# Exploring substitutions in an antibody Fv against a Leptospira MarR regulator

The target was a MarR family transcriptional regulator from Leptospira, or possibly one domain of it: MKRKAKKGDALLELLKVFLENPGLSFSRRVLQKRIRKTVRTTNYNLNRLVKSGIIRREGSILYTLSERYYLKFVHNGGKRI

The binder began as this antibody Fv: VH: EVQLQESGPSLVKPSQTLSLTCSVTGDSSSSGLWSWIRKFPGNKLEYMGYIGYLGGTQYHPSLKSRISITRDTSKNQHYLQLSSVTTEDTATYYCANDDFDYWGEGTLVTVSA VL: DIVLTQSPATLSVTPGDSVSLSCRASQSDDDSLHWYQQKSHESPRLLIKYASTLESGIPSRFSGSGSGTDFTLSINSVETEDFGMYFCQQLDSNTFTFGGGTKLEIK

Structure prediction before any mutation:
Amino acid sequence: MKRKAKKGDALLELLKVFLENPGLSFSRRVLQKRIRKTVRTTNYNLNRLVKSGIIRREGSILYTLSERYYLKFVHNGGKRI
Amino acid sequence: EVQLQESGPSLVKPSQTLSLTCSVTGDSSSSGLWSWIRKFPGNKLEYMGYIGYLGGTQYHPSLKSRISITRDTSKNQHYLQLSSVTTEDTATYYCANDDFDYWGEGTLVTVSA
Amino acid sequence: DIVLTQSPATLSVTPGDSVSLSCRASQSDDDSLHWYQQKSHESPRLLIKYASTLESGIPSRFSGSGSGTDFTLSINSVETEDFGMYFCQQLDSNTFTFGGGTKLEIK
């Protein structure tokens, strides 16, 4: 019940974390806890975001926005976080 | 393979700003996230903060009012500034990479009148 | 934050003994916990990732276990090169908190 967080699409919830915290880095574990999804669902959607070029890995532990999307967000007046 | 080396003054007076440099050499395939950690004389480690690939920073809450981590990517260098130091800031300061599998050798900074 | 409490503070053993070092988290952790060794005059050395994954190049006498709030580093047949400090680190938040450490020393 608590984990399923049927509140929203896992992909969109991950995007929200990165866009609300531009330039910060997050581990898969932190992201999983924030979006309240399973390990499988979290990994699946993180891989989709990496493959699409929206986020990138920082070593084996962390993820962050790709530079392209970070600059686009900042230049288009993205929210301060 | 990444190599990290800390440098800066070994002696700082109370109330001054401690300033250190981390120089990164070797394989540039690293993610570009760099951490600062310090070890106190009693063998206690404190994670101080990081600067990420995009220049974003995250700091330990107890240091947030006094710490600044910056970088010059053209020089492969990252900088630690800790303002208003006291003798309790005497420690060995380390920089480390994103996965904490590469650490600098550390530099001892003594804060003494 | 998460506070990590390591015990015992000091552990005195003879080479050849097998030992276990404890790390307790103040809040439930989902295995985002690393273990480090630090010998005198050296930088910390990563031993174990994610509670139980042995880092490349680390001897197999080291192992990690545990989940939730209780984590253990085990050393089977301690060797003289193993004496030094051991730290756990929590990566369940962006501040990467360290435990207070356990000193492993020769009896």
């Amino acid at each position: 019940m608590k984990r399923k967080a049927k509140k929203g699409d896992a992909l969109l919830e991950l995007l929200k974390v990165f866009l609300e915290n531009p330039g910060l880095s997050f581990s898969r574990r932190v992201l999983q806890k924030r979006i309240r999804k399973t390990v499988r669902t979290t990994n699946y959607n993180l891989n989709r975001l990496v493959k699409s070029g929206i986020i990138r890995r920082e070593g084996s532990i962390l993820y962050t926005l790709s530079e392209r999307y970070y600059l686009k967000f900042v230049h288009n007046g993205g929210k301060r976080i | 393979e990444v190599q990290l080396q800390e440098s800066g003054p070994s002696l700082v007076k109370p109330s001054q700003t401690l300033s250190l440099t981390c120089s990164v050499t070797g394989d540039s395939s690293s993610s570009g996230l760099w951490s600062w950690i310090r070890k106190f004389p009693g063998n206690k480690l404190e994670y101080m903060g990081y600067i990420g690939y995009l220049g974003g920073t995250q700091y330990h809450p107890s240091l947030k009012s006094r710490i600044s981590i910056t970088r010059d990517t053209s020089k492969n260098q990252h900088y630690l500034q800790l303002s208003s130091v006291t003798t309790e800031d005497t420690a060995t300061y380390y920089c480390a990479n994103d996965d904490f599998d590469y650490w600098g050798e550390g530099t001892l900074v003594t804060v003494s009148a | 934050d998460i506070v990590l409490t390591q015990s015992p503070a000091t552990l005195s053993v003879t080479p050849g003994d097998s030992v276990s070092l404890s790390c307790r988290a103040s809040q439930s952790d989902d295995d985002s916990l690393h273990w480090y060794q630090q010998k005198s005059h050296e930088s910390p050395r990563l031993l174990i990732k994610y509670a139980s994954t042995l880092e490349s190049g680390i001897p197999s006498r080291f192992s990690g276990s545990g989940s939730g709030t209780d984590f253990t580093l085990s050393i089977n047949s301690v060797e003289t090169e193993d004496f030094g400090m051991y730290f756990c680190q929590q990566l369940d938040s962006n501040t990467f908190t360290f435990g207070g450490g356990t000193k492993l020393e020769i009896k």

All structures and binding effects described here were inferred by computation, not observed in experiments. Numbering is sequential along each chain. Binder residues are labelled VH or VL, and unlabelled residues belong to the target.

The site included strand residues Arg56, Glu58, Ile61 and Leu62, the Gly59–Ser60 turn, and a loop containing Gly23 and Ser25. Helices supplied Arg29, Lys33, Glu67 and Tyr70. Initially, VH covered the loop, the turn and both glutamates, while VL met Arg29, Lys33, Ile61 and Leu62. Each candidate was compared with the parent sequence, meaning the best design at that point.

## 1. VH T57V and VH D99F

VH T57V with VH D99F left the Fv a far weaker predicted binder. VH Asp99, in CDR-H3, had hydrogen-bonded to the side chain and backbone of Ser60, while VH Thr57, in CDR-H2, only grazed Leu24. A rigid phenyl ring may have suited the polar turn poorly, but no reliable complex emerged to show this.

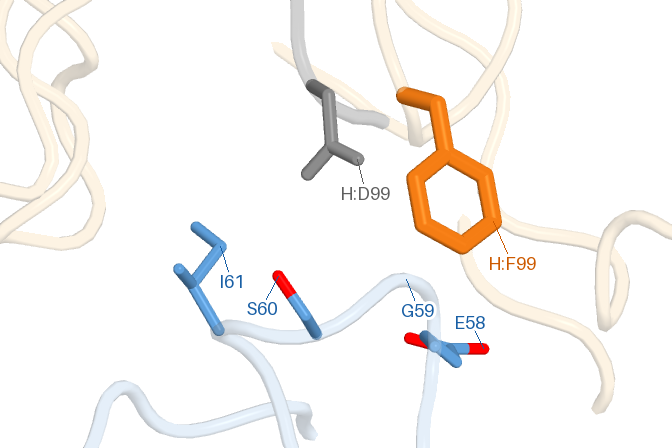
VH D99F near Glu58, Gly59, Ser60 and Ile61, with the old side chain gray, the new one orange and target residues blue. In every panel, a dashed line is a polar contact in that particular model; the text follows the consensus of the predictions, so the two can differ.

## 2. VH G52L and VH Y53N

When VH G52L and VH Y53N went into CDR-H2, predicted affinity fell sharply. VH Gly52 had sat close to Glu58, and VH Tyr53 had hydrogen-bonded to Arg56 and Glu67 while resting against all three. Crowding by leucine or loss of the ring could have been responsible, though the candidate could not be placed with confidence.

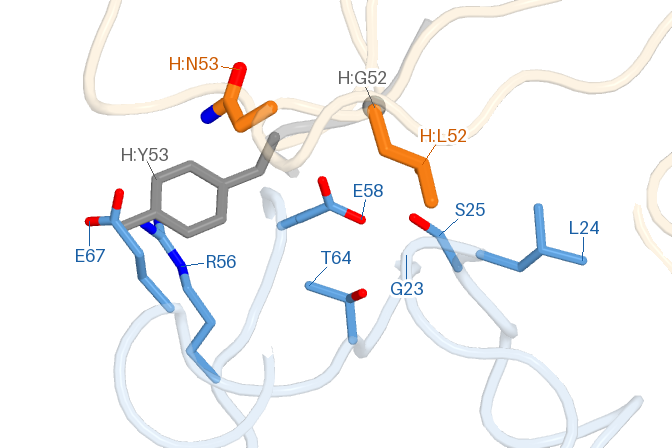
VH G52L and VH Y53N, overlaid on the parent's pose, near Ser25, Arg56, Glu58 and Glu67.

## 3. VL D31S and VL F96L

For VL D31S with VL F96L, the computed effect on binding was strongly unfavorable. VL Asp31, in CDR-L1, had only brushed Arg29, whereas VL Phe96, in CDR-L3, had lain against Leu62. A smaller side chain might have covered that hydrophobic residue less well, but the binding geometry was too uncertain to tell.

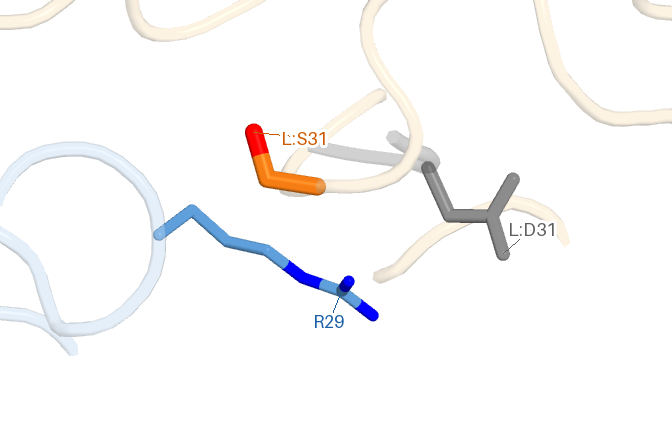
VL D31S beside Arg29, overlaid on the parent's pose.

## 4. VH G52N and VL D30Q

VH G52N with VL D30Q made the Fv a stronger predicted binder. Where glycine had offered almost nothing, VH Asn52 hydrogen-bonded to Ser25 and the backbone of Gly23. A short amide can both donate and accept hydrogen bonds, which suits an exposed loop.

In CDR-L1, VL Gln30 stayed against Arg29 but lacked the aspartate's salt bridge, and VH Tyr53 lost its packing against Glu58. The new bonds plausibly outweighed these losses. This candidate became the parent sequence.

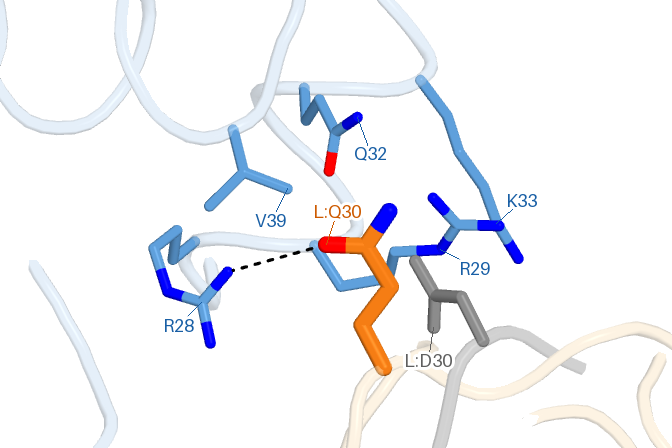
VL D30Q among Arg28, Arg29, Gln32, Lys33 and Val39.

## 5. VH D99R and VH F100Y

With VH D99R and VH F100Y in CDR-H3, predicted affinity held about level. VH Arg99 gave up the hydrogen bonds to Ser60 and merely skimmed Gly59, and VH Tyr100 lost phenylalanine's faint contact with Ile61. Gains elsewhere, including a salt bridge from VL Asp92 to Arg29, may have compensated, so the Ser60 bonds did not appear indispensable. The parent sequence was kept.

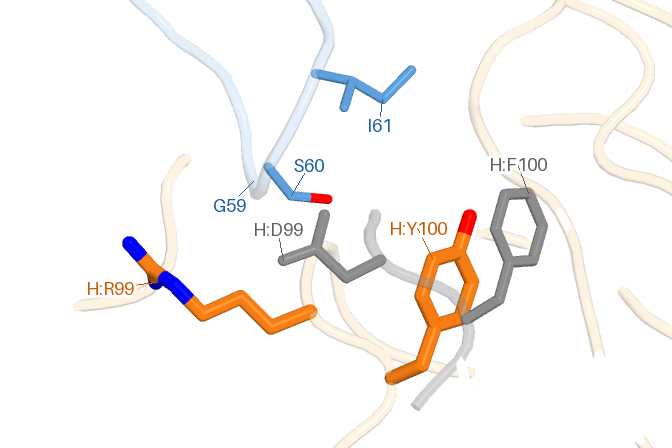
VH D99R and VH F100Y beside Gly59, Ser60 and Ile61.

## 6. VH N52G and VL S32L

The modelled effect of VH N52G with VL S32L was strongly unfavorable. Returning to glycine erased the hydrogen bonds to Gly23 and Ser25. VL Leu32, replacing a CDR-L1 serine with no stable contact, only just reached Arg28. The result supported a role for VH Asn52, although the leucine may have carried its own cost.

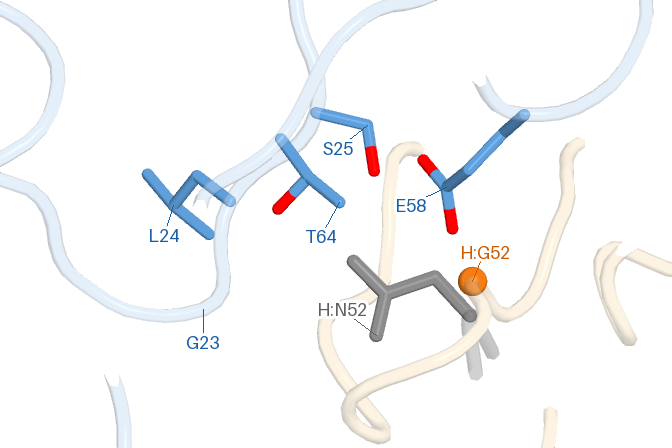
VH N52G near Gly23, Leu24, Ser25 and Glu58.

## 7. VH G32H and VH D99E

VH G32H with VH D99E left the Fv a weaker predicted binder. In CDR-H1, VH His32 made new contacts with Arg56 and Glu58, including a hydrogen bond to the arginine, and VH Glu99 retained the bonds to Ser60. These contacts did not explain the decline. The larger side chains may have disturbed their surroundings, since hydrogen bonds from the VH Tyr53 backbone to Glu58 and from VL Tyr50 to the Ser60 backbone disappeared.

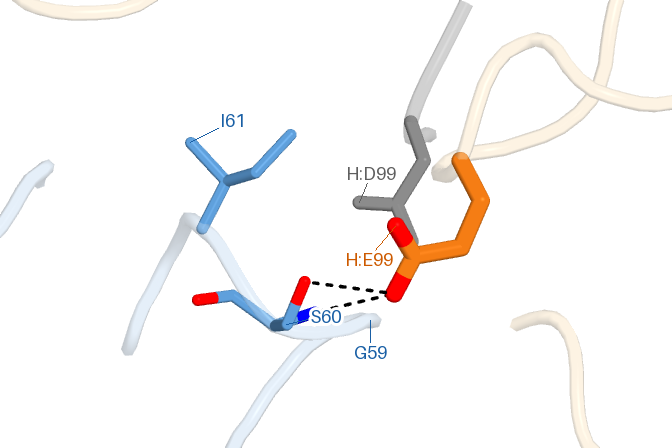
VH D99E beside Gly59, Ser60 and Ile61.

## 8. VH S30Y and VH Y53E

When VH S30Y and VH Y53E were introduced, predicted affinity dropped steeply. Neither residue at VH position 30 engaged the target steadily. VH Glu53 formed a salt bridge with Arg56, but it lost tyrosine's broad packing and brought a negative charge close to Glu58. On a surface of mixed charge, one attractive pair was probably too little to repay those costs.

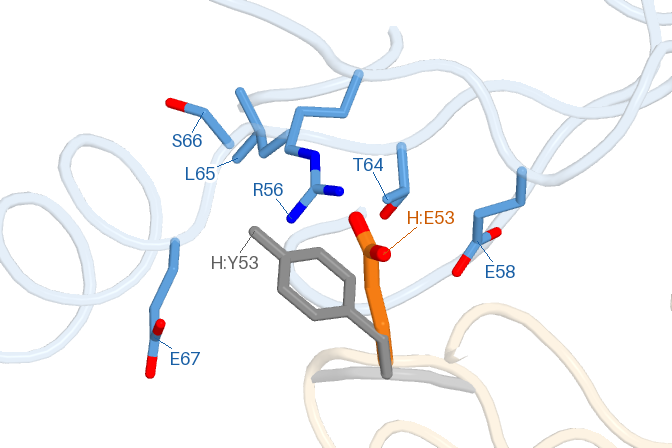
VH Y53E near Arg56, Glu58, Thr64 and Glu67.

## 9. VH L54Y and VH T57L

For VH L54Y with VH T57L, the computed effect on binding was favorable. VH Tyr54 preserved leucine's packing against Thr64, Leu65, Glu67 and Tyr70, reached Gly23, and hydrogen-bonded to the backbones of Leu65 and Glu67. A ring tipped with a hydroxyl can cover a surface while satisfying its exposed backbone groups.

Next door, VH Tyr53 traded several contacts for a bond to the Glu67 side chain. VH Leu57 made no lasting contact, so VH Tyr54 was the likelier contributor. Both substitutions entered the parent sequence.

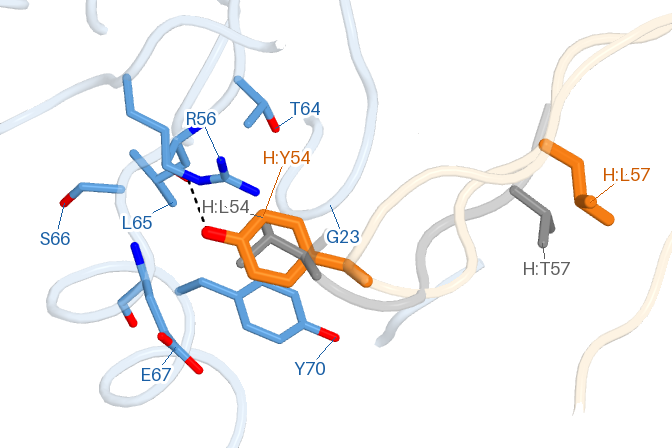
VH L54Y and VH T57L with Gly23, Thr64, Leu65, Glu67 and Tyr70.

## 10. VL S32A and VL D92G

VL S32A with VL D92G produced a stronger predicted binder. In CDR-L3, VL Asp92 had formed a salt bridge with Arg29 and bonded through its backbone to Ser27. VL Gly92 instead used its backbone to bond to Arg29, while VL Tyr50 exchanged a hydrogen bond to Ser60 for one to Arg28.

Neither residue at VL position 32 had a steady contact. Glycine may have let the loop fit Arg29 better, but its contribution was not isolated. This candidate became the parent sequence.

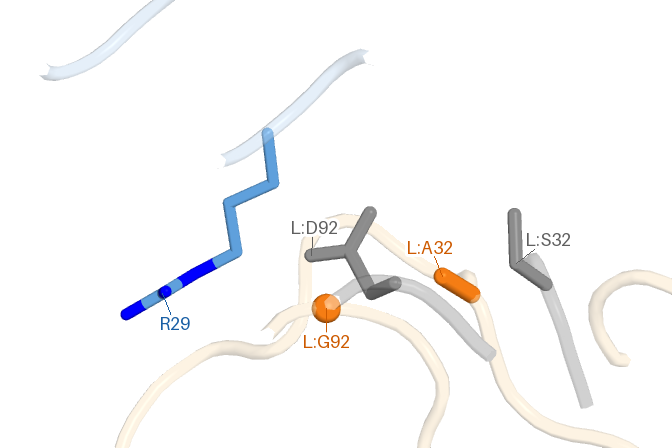
VL D92G and VL S32A with Arg29.

## 11. VH D99E and VL G92L

With VH D99E and VL G92L in place, predicted affinity fell sharply. VH Glu99 stayed against Gly59 but this time lost the bonds to Ser60. VL Leu92 pressed against Arg29, which lost its hydrogen bonds to the backbone at both VL position 92 and VL Ser28. Added bulk may have displaced the arginine, though either substitution could have been costly.

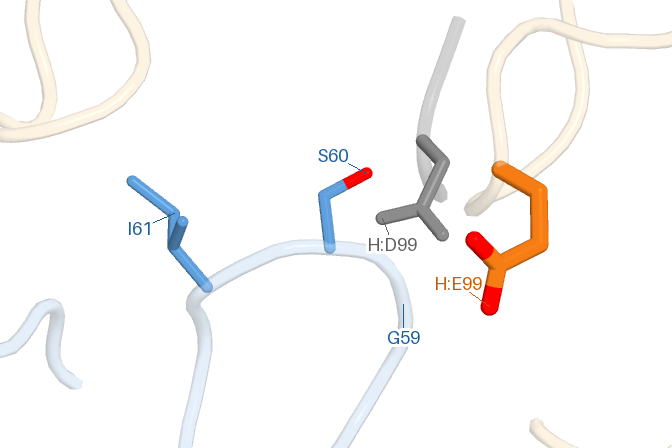
VH D99E with Gly59, Ser60 and Ile61.

## 12. VH Y54L and VH D98P

The modelled effect of VH Y54L with VH D98P was strongly unfavorable. VH Leu54 packed against the same residues as tyrosine but lacked its hydrogen bonds to the backbone of Leu65, Ser66 and Glu67. In CDR-H3, VH Pro98 kept contact with Glu58 but lost aspartate's packing and bonding with Gly59. Both substitutions removed partners for the target's backbone, a plausible shared cause.

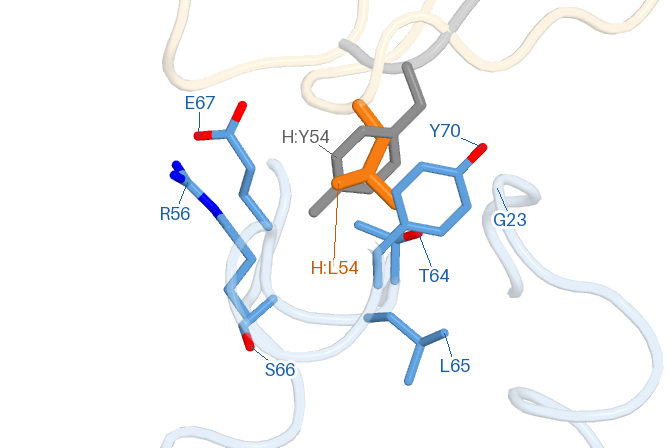
VH Y54L near Thr64, Leu65, Ser66, Glu67 and Tyr70.

## 13. VH Y54G and VL G92D

VH Y54G with VL G92D left the Fv a far weaker predicted binder. VH Gly54 retained only glancing contact with Glu67 and Tyr70, and the Fv shifted on the target. VL Asp92 recovered no salt bridge and lost glycine's bond to Arg29. The tyrosine may have helped anchor the Fv, and restoring an earlier residue did not restore its earlier contacts.

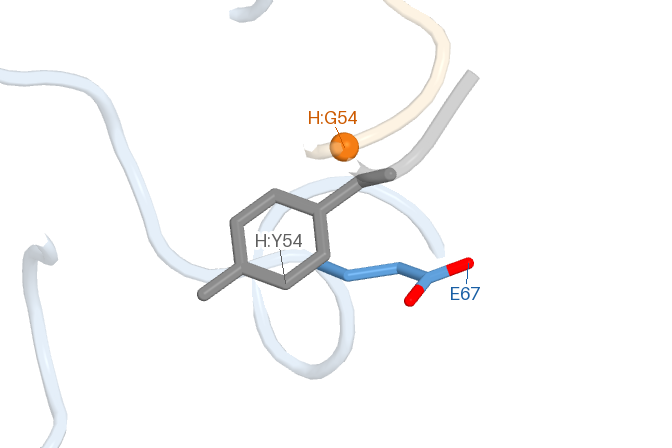
VH Y54G beside Glu67, with the parent overlaid on the candidate's pose.

## 14. VH G56D and VL H34I

When VH G56D and VL H34I went in, predicted affinity dropped substantially. VH Asp56 made fuller contact with Gly23 and Leu24 than glycine had, while VL Ile34 lost histidine's light touch on Ile61. VH Tyr50 also came away from Ser25 and Leu62. Placing a carboxylate against uncharged residues may have cost it water without supplying a partner.

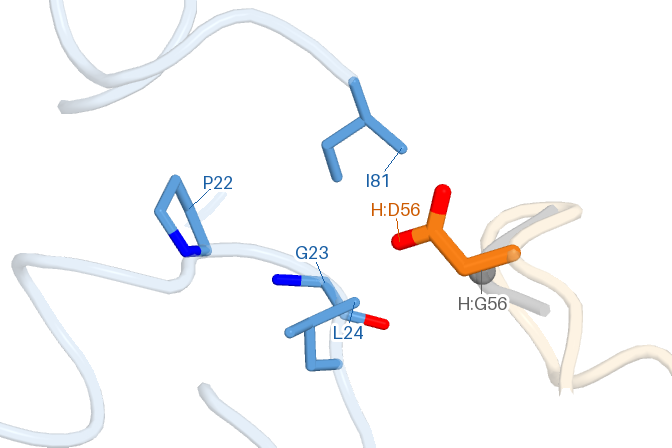
VH G56D near Pro22, Gly23, Leu24 and Ile81.

## 15. VH Y53Q and VL F96Y

For VH Y53Q with VL F96Y, the computed effect on binding was unfavorable. VH Gln53 hydrogen-bonded to Arg56 but abandoned tyrosine's packing and bond with Glu67. VL Tyr96 only grazed Ile61 and Leu62, where phenylalanine had rested against Leu62. The added hydroxyl perhaps suited this hydrophobic patch poorly, though the two effects could not be separated.

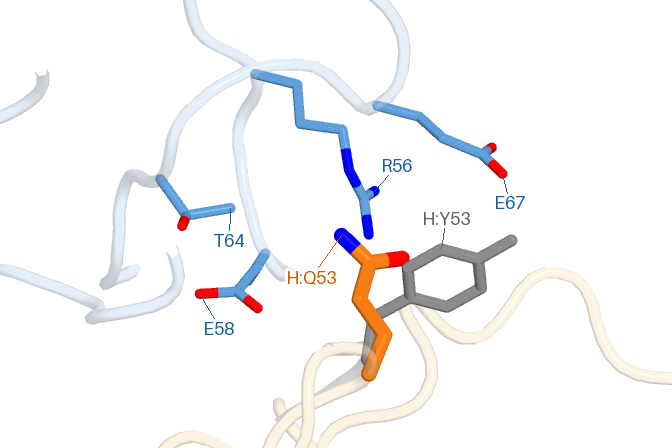
VH Y53Q among Arg56, Glu58, Thr64 and Glu67.

## 16. VL Q30L and VL S93Q

VL Q30L with VL S93Q gave a much weaker predicted binder. VL Gln30 had lain against Arg29 and Val39 and hydrogen-bonded to the target's Gln32, whereas leucine scarcely reached Arg29. VL Gln93, like the serine before it, made only marginal contacts. Losing the amide probably mattered, and a new salt bridge from VL Asp29 to Lys33 did not make up the deficit.

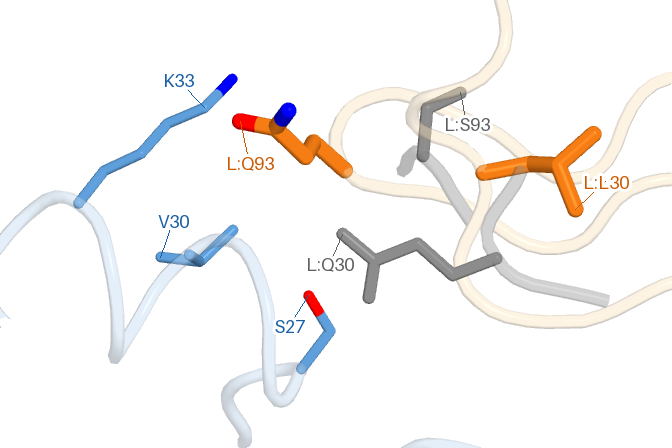
VL Q30L and VL S93Q with Ser27, Val30 and Lys33, the parent overlaid on the candidate's pose.

## The resulting Fv

Candidate 10 was the best design overall and was predicted to bind far better than the starting Fv. It carried G52N, L54Y and T57L in VH, and D30Q, S32A and D92G in VL.

Its sequence was: VH: EVQLQESGPSLVKPSQTLSLTCSVTGDSSSSGLWSWIRKFPGNKLEYMGYINYYGGLQYHPSLKSRISITRDTSKNQHYLQLSSVTTEDTATYYCANDDFDYWGEGTLVTVSA VL: DIVLTQSPATLSVTPGDSVSLSCRASQSDQDALHWYQQKSHESPRLLIKYASTLESGIPSRFSGSGSGTDFTLSINSVETEDFGMYFCQQLGSNTFTFGGGTKLEIK

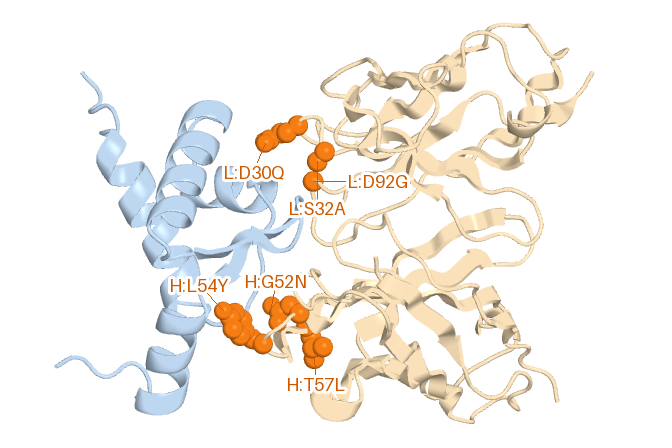
The whole final complex, with the target pale blue, the binder pale orange and side chains that differ from the start as orange spheres.

## What this target wanted from a binder

Because substitutions came in pairs, preferences at single positions remained inferences. The predictions most consistently favored a CDR-H2 that combined packing with hydrogen bonds: a small amide at VH 52 for Gly23 and Ser25, tyrosine at VH 53 for Glu67, and tyrosine at VH 54 for the backbone from Leu65 to Glu67. Aspartates at VH 98 and 99 suited the Gly59–Ser60 turn, although arginine at VH 99 was tolerated alongside VH F100Y.

In VL, the predictions favored glutamine at position 30 and glycine at 92 around Arg29, and phenylalanine at 96 against Leu62. Even this basic helix was served well by neutral groups and backbone hydrogen bonds.

The predictions disfavored candidates that removed the rings at VH 53 or 54, placed acids at VH 53 or 56, put proline at VH 98, used glutamate or phenylalanine at VH 99, or set leucine at VH 52, VL 30 or VL 92. Overall, they favored close packing with well-placed hydrogen bonds, especially those involving backbone, over additional salt bridges.